Engineer: An arginine on one strand of the target meets a loop, a helix and two strands of our 90-residue minibinder. The target is an AMP-binding enzyme C-terminal domain-containing protein from Actinomycetota.

Target sequence: MVQDRGLCSLDEEGRVTYHGRIKDMLKVGGENVAAVEIEGFLSHHPAIQLAQVVSAPDNKYVEVPAAFIQLKEGMSSTENEIIEFCKGQLSSFKIPRYVRFVTEWPMSATKIQKIRLREQIAAEIRG

Starting binder: DNPIAAFNDKEIEKFAIKLMLEAGKLVKKYFGNKVKKLEILLYDDPKGKLILSFTLFYKSGKADVIDIDADGKNRKDIVNELDKALKKLQ

This is the structural model for those sequences.
Amino acid sequence: MVQDRGLCSLDEEGRVTYHGRIKDMLKVGGENVAAVEIEGFLSHHPAIQLAQVVSAPDNKYVEVPAAFIQLKEGMSSTENEIIEFCKGQLSSFKIPRYVRFVTEWPMSATKIQKIRLREQIAAEIRG
Amino acid sequence: DNPIAAFNDKEIEKFAIKLMLEAGKLVKKYFGNKVKKLEILLYDDPKGKLILSFTLFYKSGKADVIDIDADGKNRKDIVNELDKALKKLQ
């Protein structure tokens, strides 16, 4: 993941759009993906209390999305169910390749430490 | 010329829009109508290097990325490097 300063796009019709800063940007197979877009979509899932999306290393795409999910109390789900929830709604490169469930978040003061989540999934993939 | 690294948010917006117009002309020159979308991302990589990343999205569904080290460079420098990279890529 990278520290974004600004994103701009140009479409087929010649329209230039300046998107501003995108916090927690992933580079998935050359595509710029904002983690908050995936996180926002996952927040609509009835079982999800909170989702945090980080990059995971991938030999083909360089990075892919990995979703860390805190379920609502008393709710259950599976990795495959979360991925299926995304299909048809998110572009294929935005669909999490990995889904992991957490009961506690790695915290520093009041902030979730995404670096710890990223380290966790990277170590899991290597090991 | 102010270095890109010192730009505030308003300066980055103006720079990105001007750069996009120039980059769009170069992409059209080398790739014609094959490219359906061009993206420019300015960011600091994990090592603190200032990177301009150009992503060409082709109608085929494929994409190419050109990364340019932007530190110490102005818009003309970036456009010249992009021109060389696009020529090599085509």

Analyst: That is target Arg5, on a strand that pairs with the binder's first strand. Every structure and outcome here is computed, and none has been measured.

Engineer: In that pairing, binder Leu38 bonds to target Leu10, and binder Leu42 to Arg5 and Gly6. Verdict on L38F+L42H?

Analyst: Strongly detrimental, as predicted against the start. No reliable binding mode emerges, and neither mutation can be blamed alone.

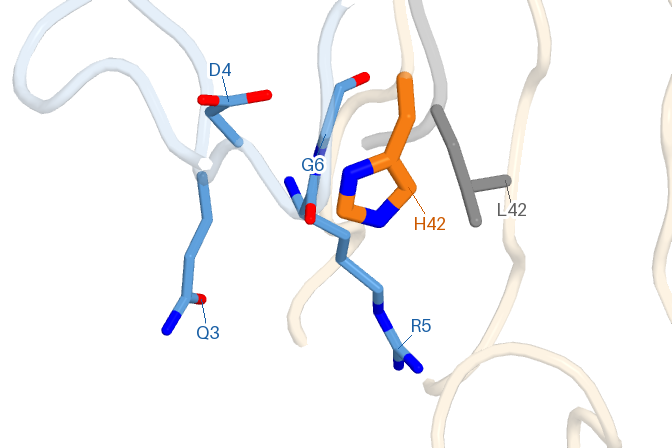
L42H overlaid on the earlier pose near target Arg5 and Gly6, with the old side chain gray, the new orange and the target blue. Here and below, any dashes link polar atoms that lie close in one sampled model; the text goes by what most predictions agree on, which may be fewer bonds.

Engineer: Binder Leu41 rests against target Leu7, and binder Leu50 against Arg5. Is L41Y+L50V favourable or unfavourable?

Analyst: Neither; it is predicted neutral, so the start stays. Tyr41 hydrogen-bonds to target Asp4 and touches Gly6, Leu7 and Met25, while Val50 only grazes Arg5. Gain and loss may cancel.

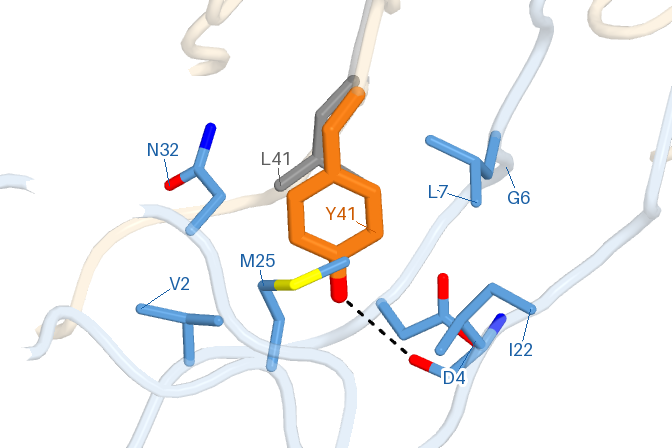
L41Y beside target Asp4, Leu7 and Met25.

Engineer: Back to binder Leu38, opposite target Leu10. Does the L38W candidate bind less or more avidly?

Analyst: Far less avidly, by prediction, with no dependable placement. The bulky ring may obstruct strand pairing.

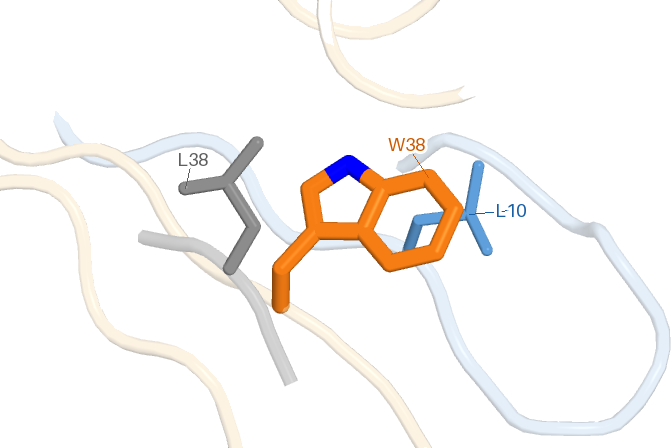
L38W beside target Leu10.

Engineer: Binder Lys37 skims target Ser9 and Leu10, while binder Leu50 meets Arg5. Classify K37E+L50R.

Analyst: Affinity-reducing in the model, with the pose uncertain. Arg50 might repel target Arg5, though its effect is not isolated.

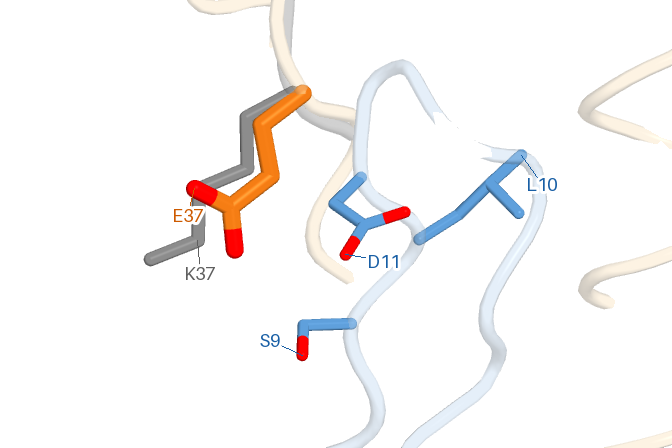
K37E overlaid on the earlier pose near target Ser9, Leu10 and Asp11.

Engineer: Besides its backbone bonds, binder Leu42 leans on target Arg5. Does L42Q leave affinity intact?

Analyst: No, predicted affinity drops, and the complex is unresolved. Leucine probably covers the arginine's hydrocarbon stem better than polar glutamine can.

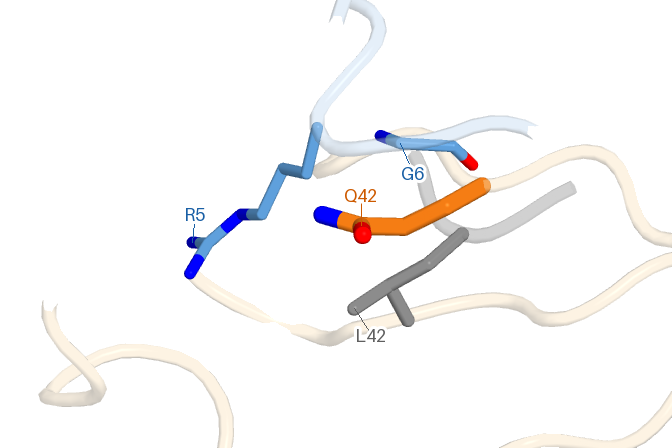
L42Q overlaid on the earlier pose near target Arg5 and Gly6.

Engineer: On the binder's second strand, Leu50 touches target Arg5 and Phe57 touches target Glu31. Verdict on L50E+F57M?

Analyst: Predicted detrimental, without a trustworthy pose to explain why. Offering Arg5 an opposite charge is not enough in this combination.

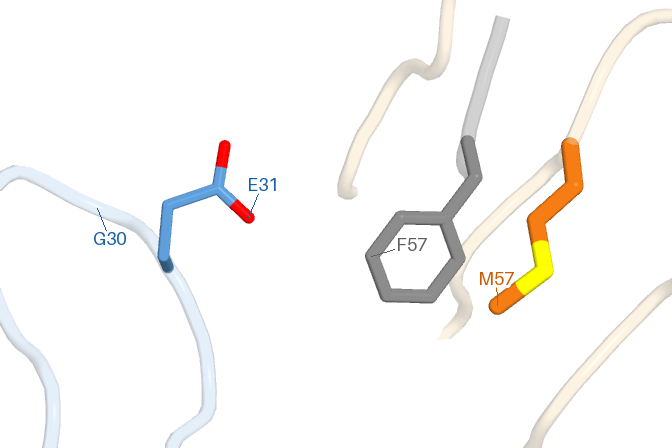
F57M beside target Gly30 and Glu31.

Engineer: Binder Lys36 and Leu38 make backbone bonds with target Glu12 and Leu10. State whether K36Y+L38H is favourable.

Analyst: Unfavourable, as modelled, and no convincing complex forms. Every candidate replacing Leu38 has suffered, suggesting its shape matters even though its hydrogen bonding uses the backbone.

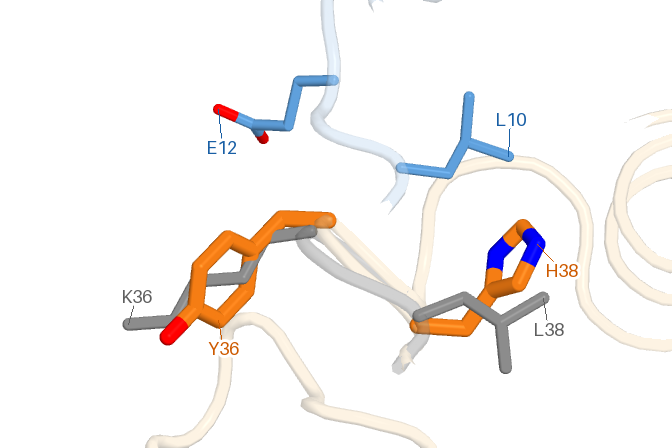
K36Y+L38H overlaid on the earlier pose near target Leu10 and Glu12.

Engineer: Ala16 in the binder's first helix contacts target Tyr18, and binder Leu41 contacts Leu7. Does A16M+L41H bind less or more avidly?

Analyst: More avidly, by prediction, making it the current lead. Met16 reaches target Leu7 and Cys8 as well as Tyr18. His41 hydrogen-bonds to target Asp4 and touches Leu7 and Lys27. Fuller packing, the polar bond or both could be responsible.

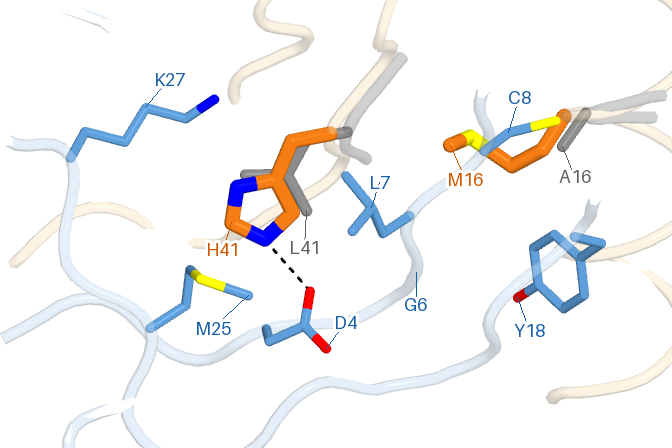
A16M+L41H among target Asp4, Leu7, Cys8, Tyr18 and Lys27.

Engineer: Binder Glu13 lies against target Tyr18, and binder Lys37 hardly reaches Ser9 and Leu10. Classify E13I+K37L against the current lead.

Analyst: Predicted neutral, so it is set aside. Ile13 keeps Tyr18, and Leu37 meets target Ser9, Asp11, Met107, Thr110 and Lys111. Binder Ile17 and Tyr43 lose target Tyr18 and Val2, perhaps offsetting that.

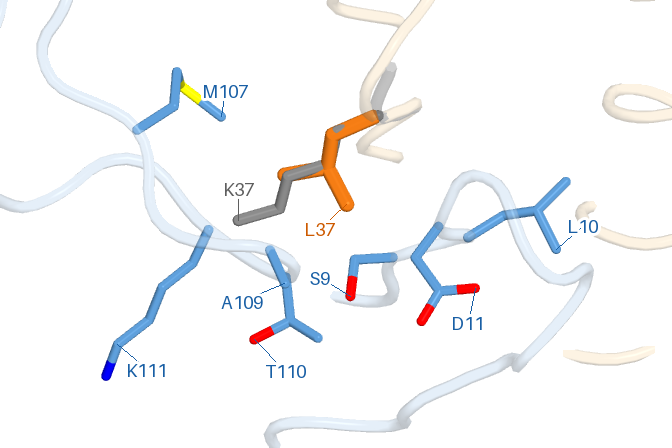
K37L near target Ser9, Met107, Thr110 and Lys111, with the old binder overlaid on the new pose.

Engineer: Binder Glu13 again meets target Tyr18, and binder Ser53 brushes Lys27. Does E13K+S53R leave affinity intact?

Analyst: Yes, computed affinity holds, and the current lead stays. Lys13 still touches Tyr18, suggesting that contact needs no particular charge. Arg53 only skirts target Glu39, Gly40 and Ser43.

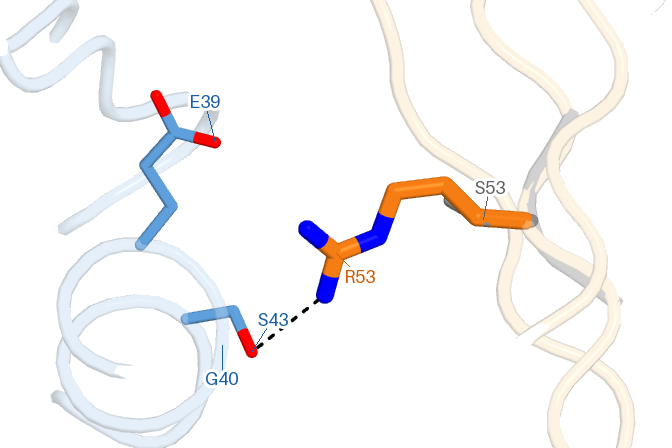
S53R near target Glu39, Gly40 and Ser43, with the old binder overlaid on the new pose.

Engineer: Binder Lys37 grazes target Ser9 and Leu10, as second-strand Thr55 does target Lys27 and Gly30. Verdict on K37L+T55I?

Analyst: Predicted beneficial, and both carry forward. Leu37 lies against target Thr110 and Lys111, while binder Ile55 and Phe57 meet target Leu50. K37L was in a neutral pair earlier, so the greasier Ile55 may matter, but it is never tried alone.

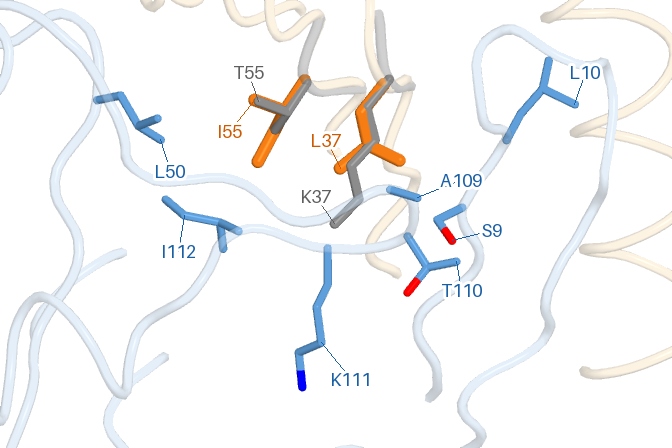
K37L+T55I near target Leu50, Thr110 and Lys111, with the old binder overlaid on the new pose.

Engineer: Binder Glu39, in the first strand, now touches target Leu7 and hydrogen-bonds to the backbone of Ile112. Is E39L favourable or unfavourable?

Analyst: Highly favourable in the prediction; it becomes the current lead. Leu39 gives up that bond and rests on target Ser9. Elsewhere, binder Asp45 bonds to target His44, and binder Leu37 and Pro46 gain target Ala109 and Gly40. Burying a charge probably cost more than its hydrogen bond repaid.

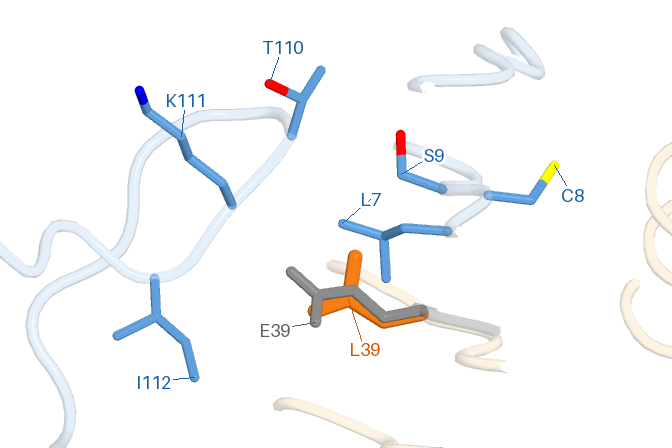
E39L among target Leu7, Ser9 and Ile112.

Engineer: In the binder helix, Met20 covers target Cys8, Ser9, Leu10 and Val16, while Leu21 just reaches Val16. Does M20L+L21A bind less or more avidly?

Analyst: About equally, as modelled, and it is not kept. Leu20 covers the same patch and Ala21 has no lasting contact, so position 21 looks peripheral.

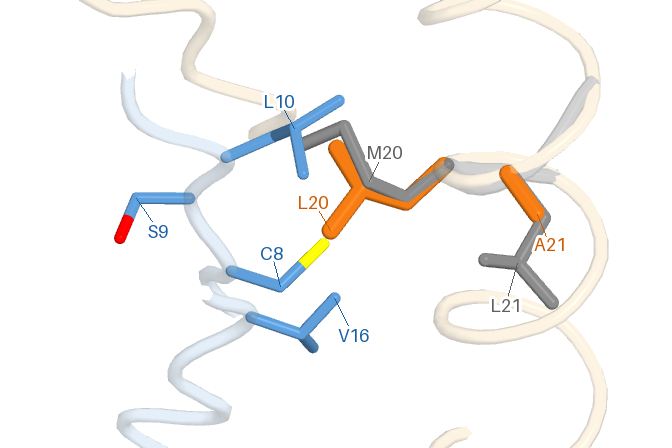
M20L+L21A beside target Cys8, Ser9, Leu10 and Val16.

Engineer: Binder Glu13 touches target Tyr18, and binder Tyr43 now sits against Val36 and Gly40 in a target helix. Classify E13K+Y43F.

Analyst: Predicted affinity-reducing. Lys13 keeps Tyr18, but Phe43 retains only Val36, and binder Lys47 loses target His44. E13K appeared in a neutral pair, which casts suspicion on the missing hydroxyl without proving it responsible.

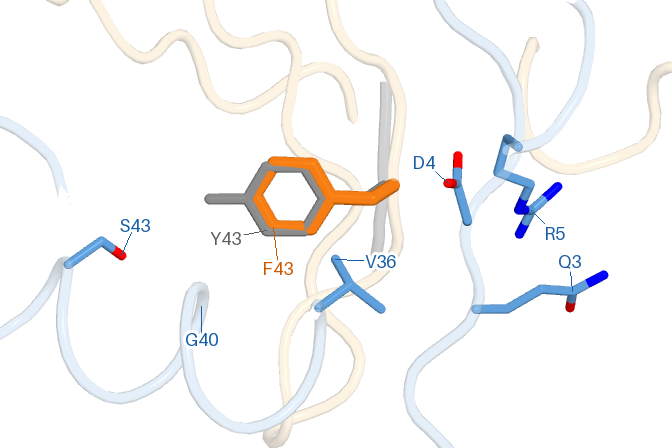
Y43F near target Val36, Gly40 and Ser43.

Engineer: Pro46, in a binder loop, nestles against target Val2, Gly40 and Phe41. Does P46S leave affinity intact?

Analyst: No, expected affinity falls sharply. Ser46 merely brushes target Met1 and Val2, and binder Lys47 loses His44. Proline's ring likely supplies both a nonpolar surface and a stiff loop.

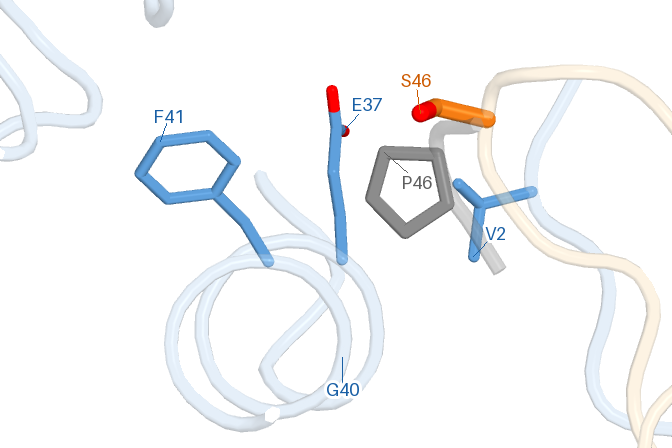
P46S near target Val2, Gly40 and Phe41.

Engineer: Binder Phe57 now sits among target Leu50, Trp105, Met107 and Ile112. Verdict on F57D?

Analyst: Severely detrimental, by prediction. Asp57 holds no consistent contact and the binder shifts. A small charged group presumably cannot replace a ring in that hydrophobic cluster.

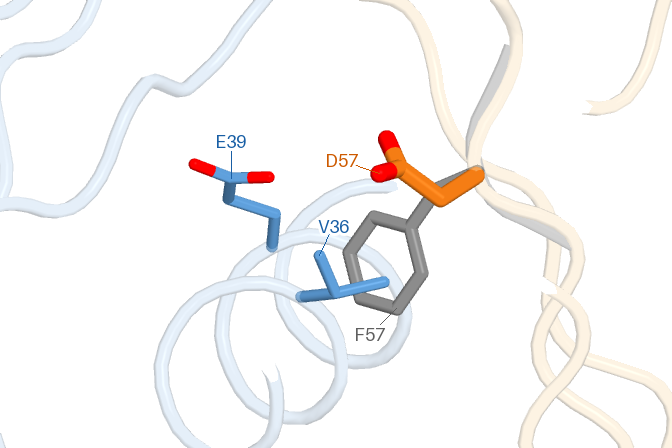
F57D with target Val36 and Glu39, the old binder overlaid on the new pose.

Engineer: Which candidate is best overall?

Analyst: The one carrying A16M+K37L+E39L+L41H+T55I, predicted to bind far better than the start, with a confidently modelled interface.

Final binder: DNPIAAFNDKEIEKFMIKLMLEAGKLVKKYFGNKVKLLLIHLYDDPKGKLILSFILFYKSGKADVIDIDADGKNRKDIVNELDKALKKLQ

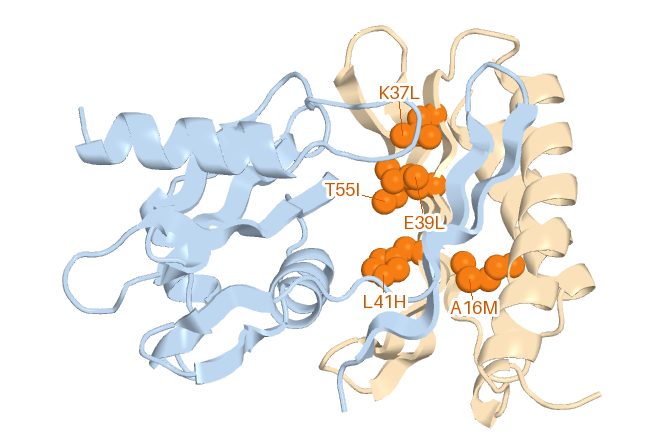
The final complex, with the target pale blue, the binder pale orange and the changed side chains as orange spheres.

Engineer: What does this target want from a binder?

Analyst: The predictions favour a binder strand, residues 36 to 44, paired along target Gln3 to Glu12. They favour keeping Leu38 and Leu42, with leucine also at 39 and His41 facing target Asp4. Binder Asp44 and Asp9 form salt bridges with target Arg5 and Arg21, while Met16 and either methionine or leucine at 20 cover the target's strands.

Around that core, they favour binder Tyr43 and Pro46 against the target helix, Leu37 against the loop around target Thr110, and nonpolar Ile55 and Phe57 by target Leu50. They disfavour rings at binder position 38, polar replacements at 42, serine at 46 and acids at 39 or 57. Charge at binder position 50 also looks risky, though that evidence comes only from paired mutations.